# Nanobody mutations against a DUF59 protein

The target was a DUF59 domain-containing protein from Bacteroidota: MIEPKSDIEKDILLALQQVFDPEIPVNIYELGLIYGLEVDKANNVLVTMTLTSPNCPAADQLVEDVKSAVEDVPKVADVDIKIVFEPEWSMKMMSEAALLELGML

The starting nanobody, numbered sequentially along its chain, was: QVKLQESGGGLVQPGESLTLSCAVSVRSFRVLVLGWYRQAPGKQREMVASINNDGRTKYLDSVKGRFTVSRDNTKNTVKLQMNSLKPEDTAIYYCNALLPSDDSLRSYWGQGTQVTVSS

Predicted structure:
Amino acid sequence: MIEPKSDIEKDILLALQQVFDPEIPVNIYELGLIYGLEVDKANNVLVTMTLTSPNCPAADQLVEDVKSAVEDVPKVADVDIKIVFEPEWSMKMMSEAALLELGML
Amino acid sequence: QVKLQESGGGLVQPGESLTLSCAVSVRSFRVLVLGWYRQAPGKQREMVASINNDGRTKYLDSVKGRFTVSRDNTKNTVKLQMNSLKPEDTAIYYCNALLPSDDSLRSYWGQGTQVTVSS
Repeated sequence: MIEPKSDIEKDILLALQQVFDPEIPVNIYELGLIYGLEVDKANNVLVTMTLTSPNCPAADQLVEDVKSAVEDVPKVADVDIKIVFEPEWSMKMMSEAALLELGML
Repeated sequence: QVKLQESGGGLVQPGESLTLSCAVSVRSFRVLVLGWYRQAPGKQREMVASINNDGRTKYLDSVKGRFTVSRDNTKNTVKLQMNSLKPEDTAIYYCNALLPSDDSLRSYWGQGTQVTVSS
């Protein structure tokens, strides 16, 4: 799980918790889809994230939802989303709270 | 694999009730996380209700108190009881199953059933 190092990063991570996976009823932060968060001096944001499957047909919509959620955070300038598939996502990346919520613990 | 088939959709008047049913063909029904999603024309598909293997449920805020999801592990079915239906509930309703396997989750969908609430 990514931990915030600044107030703006905390606000971004909270915004990401409002974005849900289109097929799993868990927000993408608790699902473990966020691999990296970089904020530069000008408050340009790079979110590095993955998908639960490389063949997800709703990937474009999810990326748009992530971008919109982060853009709505105060003081955030430009937002870029980078999709990666390494490391491959697995259920081990889910928070304990998410696993309990789905009945998988 | 997992096969899902919805039934129970139809045309109703506001304030009426419908029960959707989803028959799930799978070896291990008890491990599934089951859910109902809906998609209205021109809108994104949204989660309506989910029920995990322990019977714990979640609901979309706008349907809380009106809709109830339940599962029958003997008949391998999941149902959505929809009471006090409103025109805003008009959509295609899809049954969904999440199958955990080792480190992965696989998502399976039914074909959908139309629910129309007339004005």

All structures and binding outcomes here were predicted by modeling, not measured.

## P100I

Pro100, in the binder's CDR3, lay against the target's Met91 and Met104. Predicted binding was about the same after P100I, so the starting design remained the incumbent, the best so far. Isoleucine touched only Met91, and gains and losses elsewhere may have balanced out.

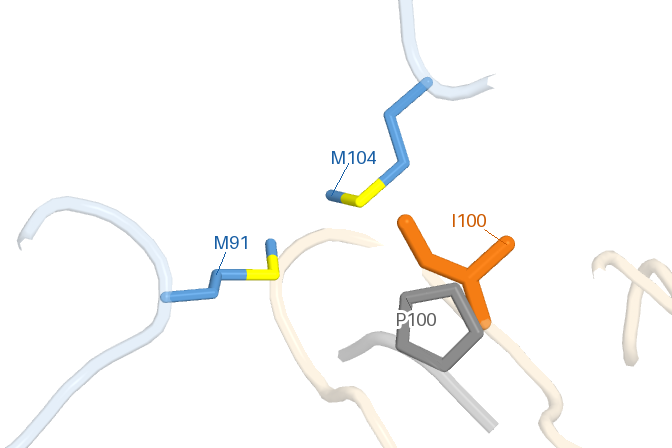
P100I beside target Met91 and Met104, with the old side chain gray, the new one orange and target residues blue. Only one of the repeated predictions is pictured each time, with dashes for its possible hydrogen bonds; the discussion ignores those that don't recur across predictions.

## K58H and D103E

Lys58 in CDR2 formed a salt bridge with target Glu101 and hydrogen-bonded to the Pro25 backbone. Asp103 in CDR3 paired with target Lys92 and bonded backbone to backbone with Met91. The calculation disfavored this mutant, which had no reliable pose. Shorter, mostly neutral histidine probably replaced lysine poorly, though the mutations were not separated.

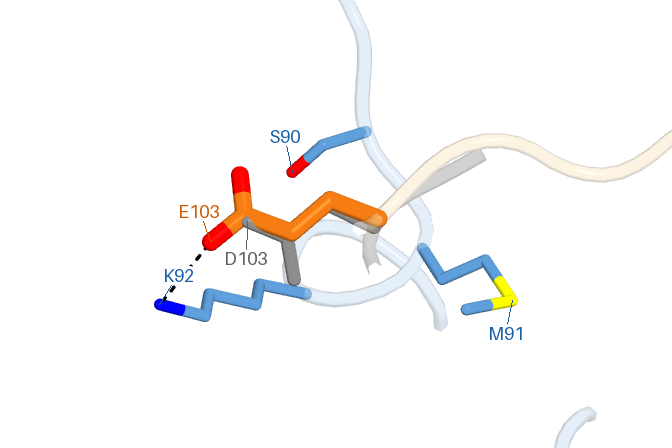
D103E with target Ser90, Met91 and Lys92.

## L98F and L105K

Both CDR3 leucines touched target Ile24, and Leu105 also met Trp89, Met91 and Met104. Predicted binding was far weaker, and no dependable complex emerged. A charge in this hydrophobic patch, extra bulk at 98, or both could have been responsible.

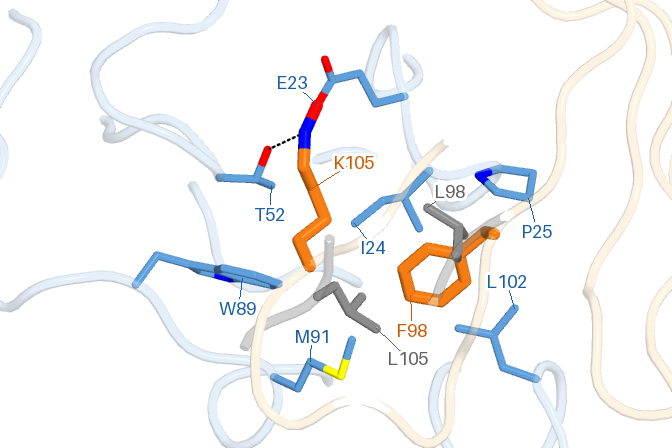
L98F and L105K near target Ile24, Trp89 and Met91.

## N53T

Asn53 in CDR2 rested on target Gly103 and hydrogen-bonded to its backbone. The calculation strongly favored N53T, which became the incumbent. Threonine kept both interactions, and binder Arg56 gained contact with target Glu101. The branched side chain may have steadied the loop, but the contacts hardly explained so large a gain.

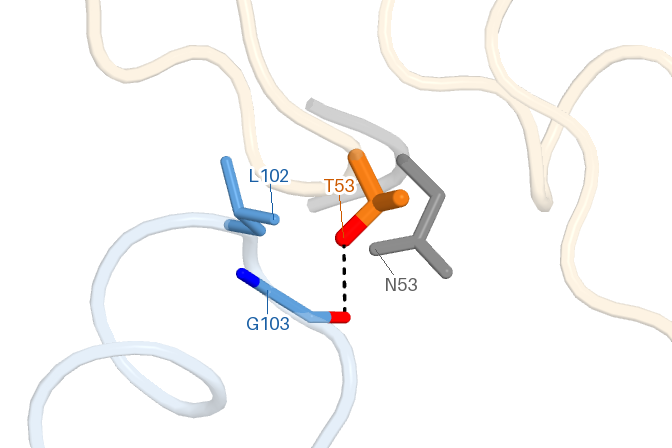
N53T beside target Leu102 and Gly103.

## L98N and L105K

These mutations again replaced the leucines covering target Ile24. The mutant was much less likely to bind, by the model, and could not be placed reliably. Polar groups presumably suited this surface poorly, since burying them costs water contacts.

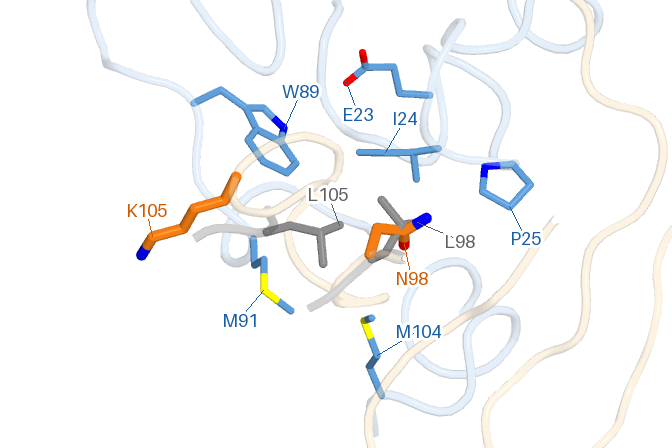
L98N and L105K laid onto the incumbent's pose, near target Ile24, Trp89 and Met91.

## N52F and L105K

Asn52 in CDR2 hydrogen-bonded to the backbone of target Glu101 and touched Leu102, while Leu105 occupied the hydrophobic patch. Predicted binding was much weaker, with no trustworthy pose. Phenylalanine lacks asparagine's hydrogen-bonding amide, but the accompanying lysine obscured its share of the loss.

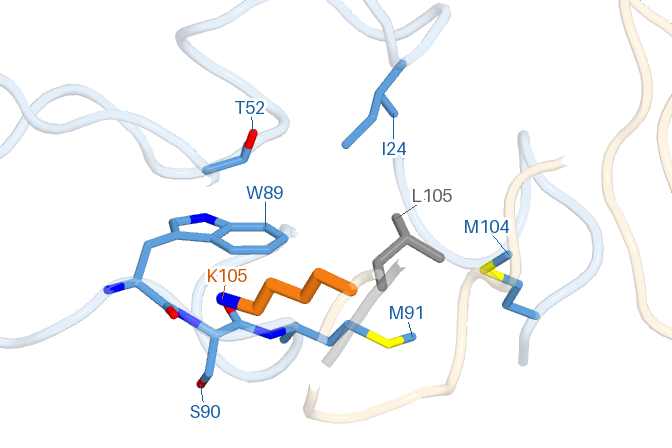
L105K laid onto the incumbent's pose, among target Ile24, Trp89, Met91 and Met104.

## K58F and S104Y

Lys58 engaged target Pro25 and Glu101, whereas Ser104 in CDR3 only grazed Met91. The calculation heavily disfavored the pair. Phe58 made no lasting contact, and Tyr104 merely brushed target Glu88 and Met91. Losing lysine's salt bridge and hydrogen bond was the likelier cause.

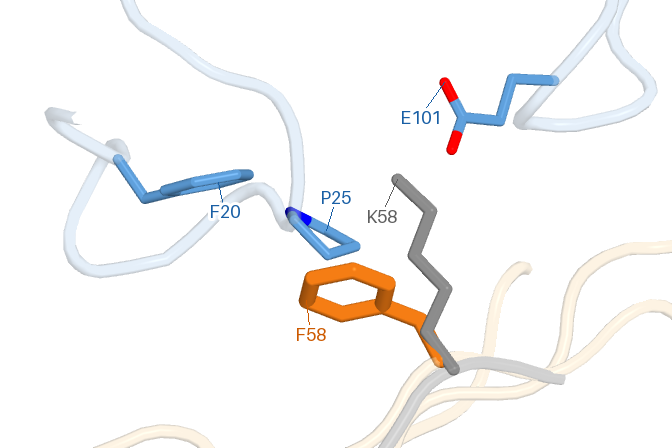
K58F with target Phe20, Pro25 and Glu101.

## L98R

Leu98, which sat against target Ile24, was now changed alone. By the model, the mutant was far less likely to bind, and its placement was uncertain. A long, charged side chain apparently did not suit this nonpolar site, even with Leu105 intact.

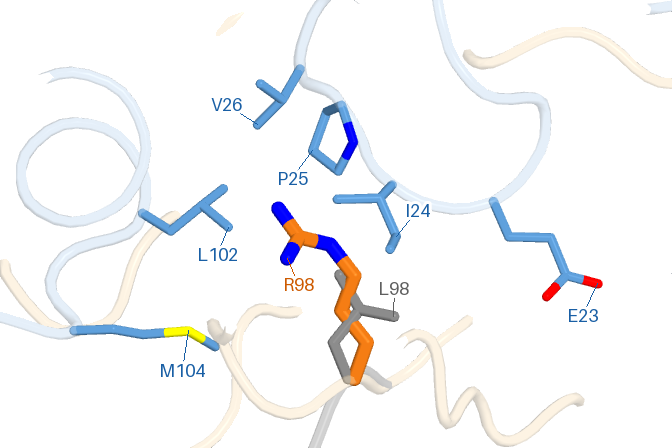
L98R laid onto the incumbent's pose, near target Glu23, Ile24 and Pro25.

## L98V and S104L

Leu98 covered target Ile24, and Ser104 lay at the fringe of Met91. Predicted binding was stronger, and both mutations entered the incumbent. Val98 still met Ile24, Leu104 skimmed Trp89 and Met91, and binder Leu105 reached Met94. Binder Tyr37 lost its bond to target Glu23, and Asp103 its packing against Lys92. The hydrophobic surfaces may have fitted better, though neither mutation could be credited alone.

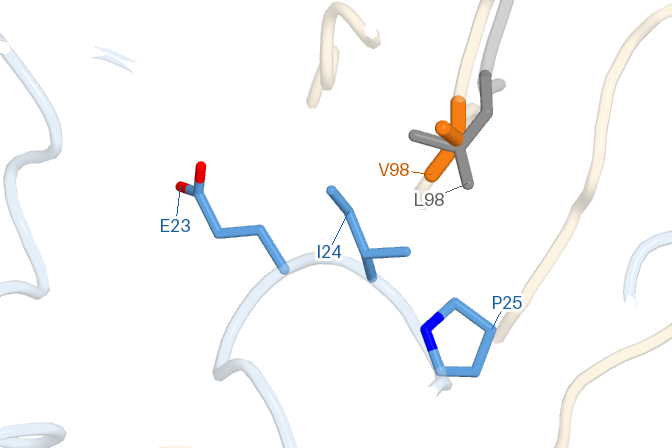
L98V beside target Glu23, Ile24 and Pro25.

## N52Y and L105Q

Asn52 held the target's Glu101 backbone, and Leu105 contacted Ile24, Trp89 and nearby methionines. This mutant was strongly disfavored by the calculation and found no convincing pose. Glutamine is uncharged, so polarity alone may have been costly at 105, but the bulky tyrosine could equally have been responsible.

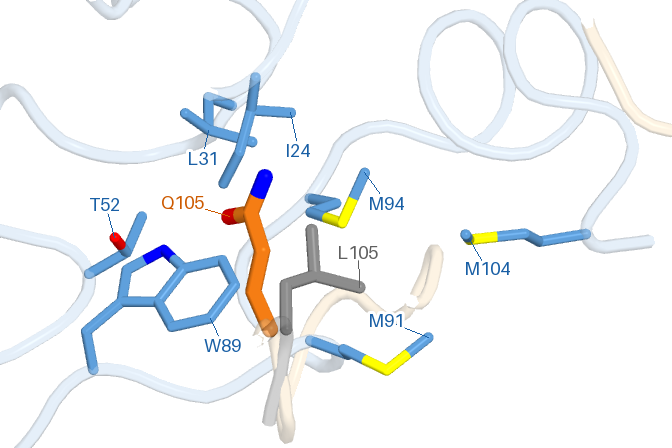
L105Q laid onto the incumbent's pose, among target Ile24, Trp89, Met91, Met94 and Met104.

## P100A

Binder Pro100 spanned target Met91 and Met104. With alanine there, predicted binding was weaker. Ala100 touched only Met91, and binder Leu105 also lost Met104, although Leu32 gained it. Since the larger isoleucine had been tolerated, reduced nonpolar bulk seemed a better explanation than loss of proline's rigidity.

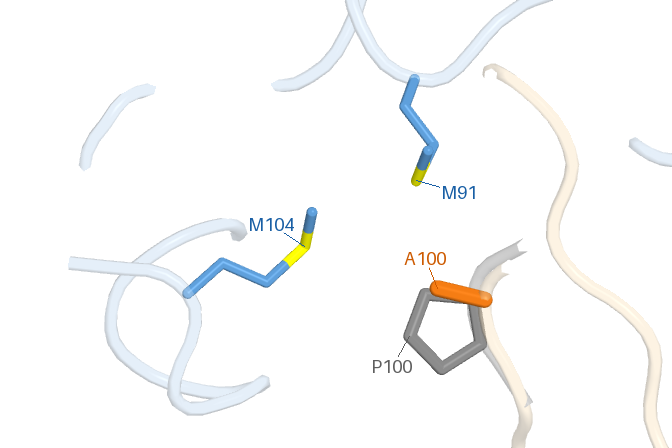
P100A beside target Met91 and Met104.

## R106Y

Arg106 in CDR3 had no persistent contact with the target. R106Y was favored by the calculation and carried forward. Tyrosine made no lasting contact either, so any benefit was presumably indirect, perhaps through loop shape or charge.

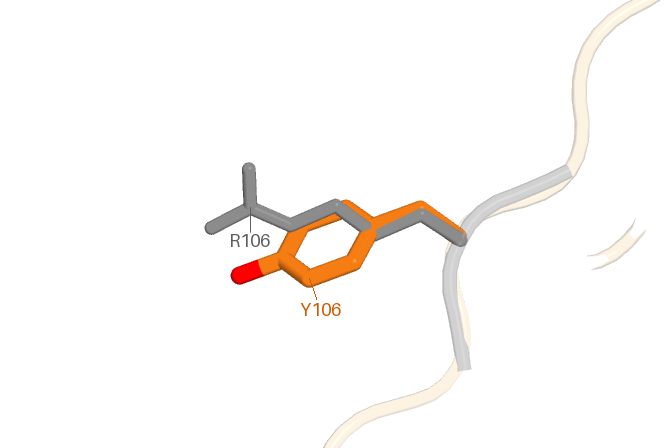
R106Y, with no target residue close enough to be drawn.

## V33G and N96E

Val33 in CDR1 lay against target Pro25 and Leu102, and Asn96 in CDR3 grazed Glu23. Together, the mutations made predicted binding far weaker. Gly33 lost contact, Glu96 only brushed Glu23, Ile24 and Pro25, and binder Thr53, Val98 and Pro100 also gave up interactions. Removing a hydrophobic support and bringing like charges together were both plausible causes.

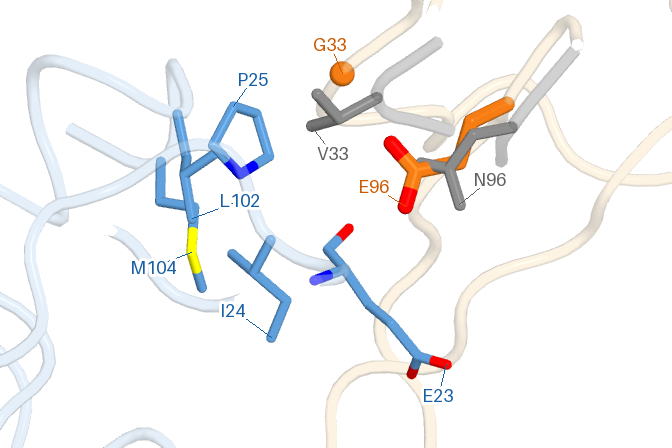
V33G and N96E near target Glu23, Ile24, Pro25 and Leu102.

## N52Q and K58R

Asn52 and Lys58 hydrogen-bonded to the target backbone at Glu101 and Pro25, respectively. Their replacement left a mutant much less likely to bind, by the model. Gln52 still touched Glu101 and Leu102, and Arg58 kept the salt bridge, but both backbone bonds vanished. Similar chemistry apparently could not make up for altered reach.

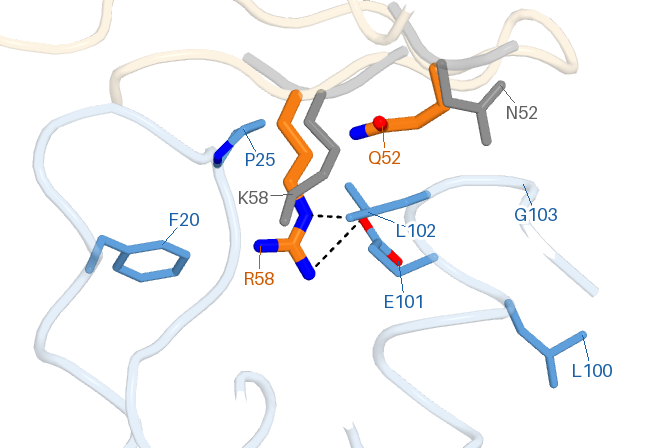
N52Q and K58R with target Pro25, Glu101 and Leu102.

## N52Y and D103E

Asn52 bonded to the target's Glu101 backbone, while Asp103 by now retained only its backbone bond to Met91. The calculation disfavored the mutant by a wide margin. Yet Tyr52 hydrogen-bonded to Pro25 and Glu101, and Glu103 formed a salt bridge with target Lys92. Binder Thr53 lost its bond to target Gly103 and Lys58 its packing on Glu101, suggesting that the new contacts came at the expense of CDR2's fit.

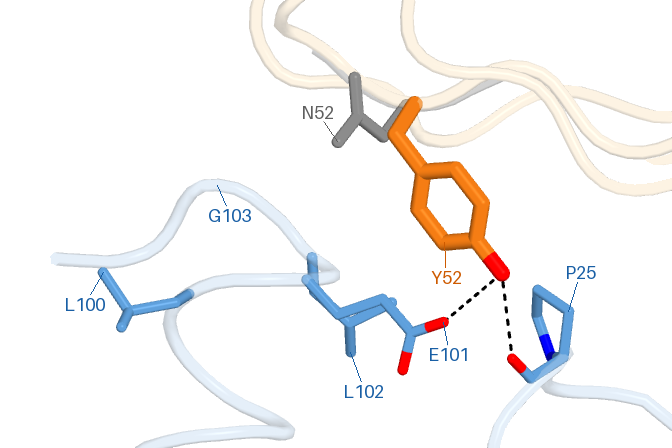
N52Y among target Pro25, Glu101, Leu102 and Gly103.

## S28D and S107A

Ser28 in CDR1 had no stable target contact, and Ser107 in CDR3 rested on target Glu23. The mutant was more likely to bind, by the model, and became the incumbent. Asp28 stayed clear of the target, Ala107 kept the contact, and binder Asn96 gained a hydrogen bond to the Glu23 backbone. That bond may have helped, though which mutation mattered was unresolved.

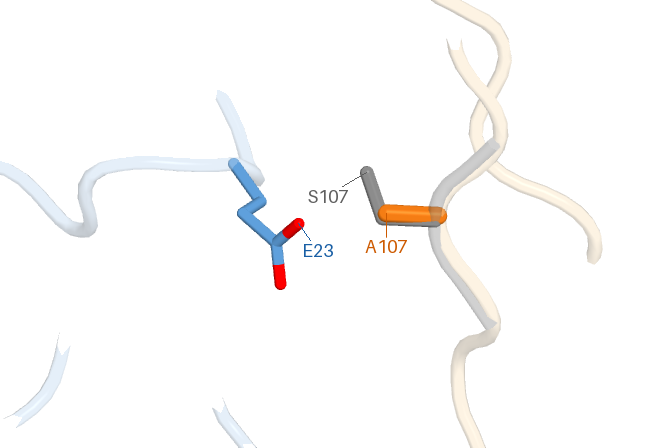
S107A beside target Glu23.

## T53I and P100E

Thr53 hydrogen-bonded to the backbone of target Gly103, and Pro100 lay on Met91 and Met104. Predicted binding was much weaker, so the incumbent stood. Ile53 touched Gly103 without the bond, Glu100 met only Met91, and binder Leu105 lost Met104. The missing hydroxyl and a charge beside the methionines could each have contributed.

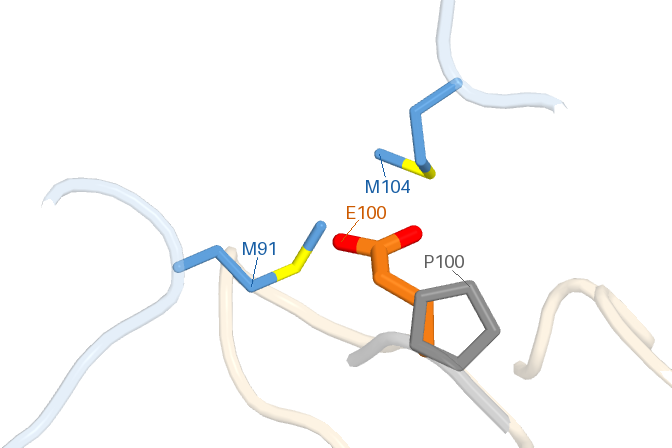
P100E beside target Met91 and Met104.

## The resulting design

The best design carried S28D, N53T, L98V, S104L, R106Y and S107A. It had a confidently modeled interface and far stronger predicted binding than the start.

Its sequence was: QVKLQESGGGLVQPGESLTLSCAVSVRDFRVLVLGWYRQAPGKQREMVASINTDGRTKYLDSVKGRFTVSRDNTKNTVKLQMNSLKPEDTAIYYCNAVLPSDDLLYAYWGQGTQVTVSS

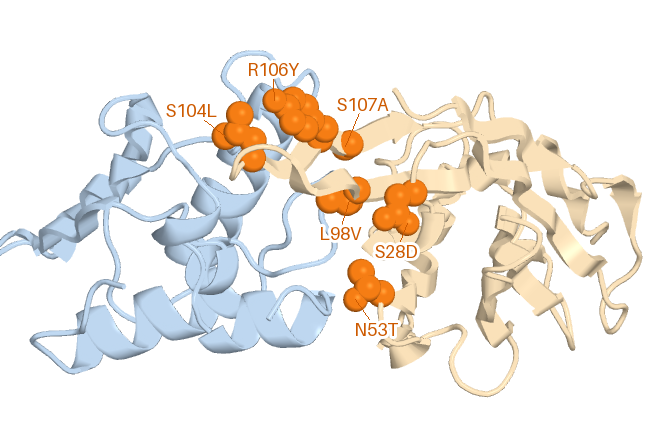
The whole complex, with the target pale blue, the binder pale orange and side chains that differ from the start as orange spheres.

## What the target wants from a binder

The predictions favored nonpolar CDR3 side chains over the target's Ile24, Trp89, Met91 and Met104: valine or leucine at 98, proline or isoleucine at 100, and leucine at 105. Binder Val33 covered target Pro25 and Leu102.

In CDR2, they favored precisely placed polar groups, with Asn52, Thr53 and Lys58 bonding to the target backbone at Glu101, Gly103 and Pro25, and Lys58 also pairing with Glu101's charge. Binder Asp103 bonded to the Met91 backbone, while Asn96, Ala107 and framework Trp109 gathered around target Glu23.

The calculation disfavored arginine at 98 and alanine at 100. It also disfavored every mutant with a polar residue at 105 or a replacement at 52 or 58, although those changes were tested only in pairs. Preserving the hydrophobic cover and the backbone hydrogen bonds appeared more valuable than adding contacts with larger side chains.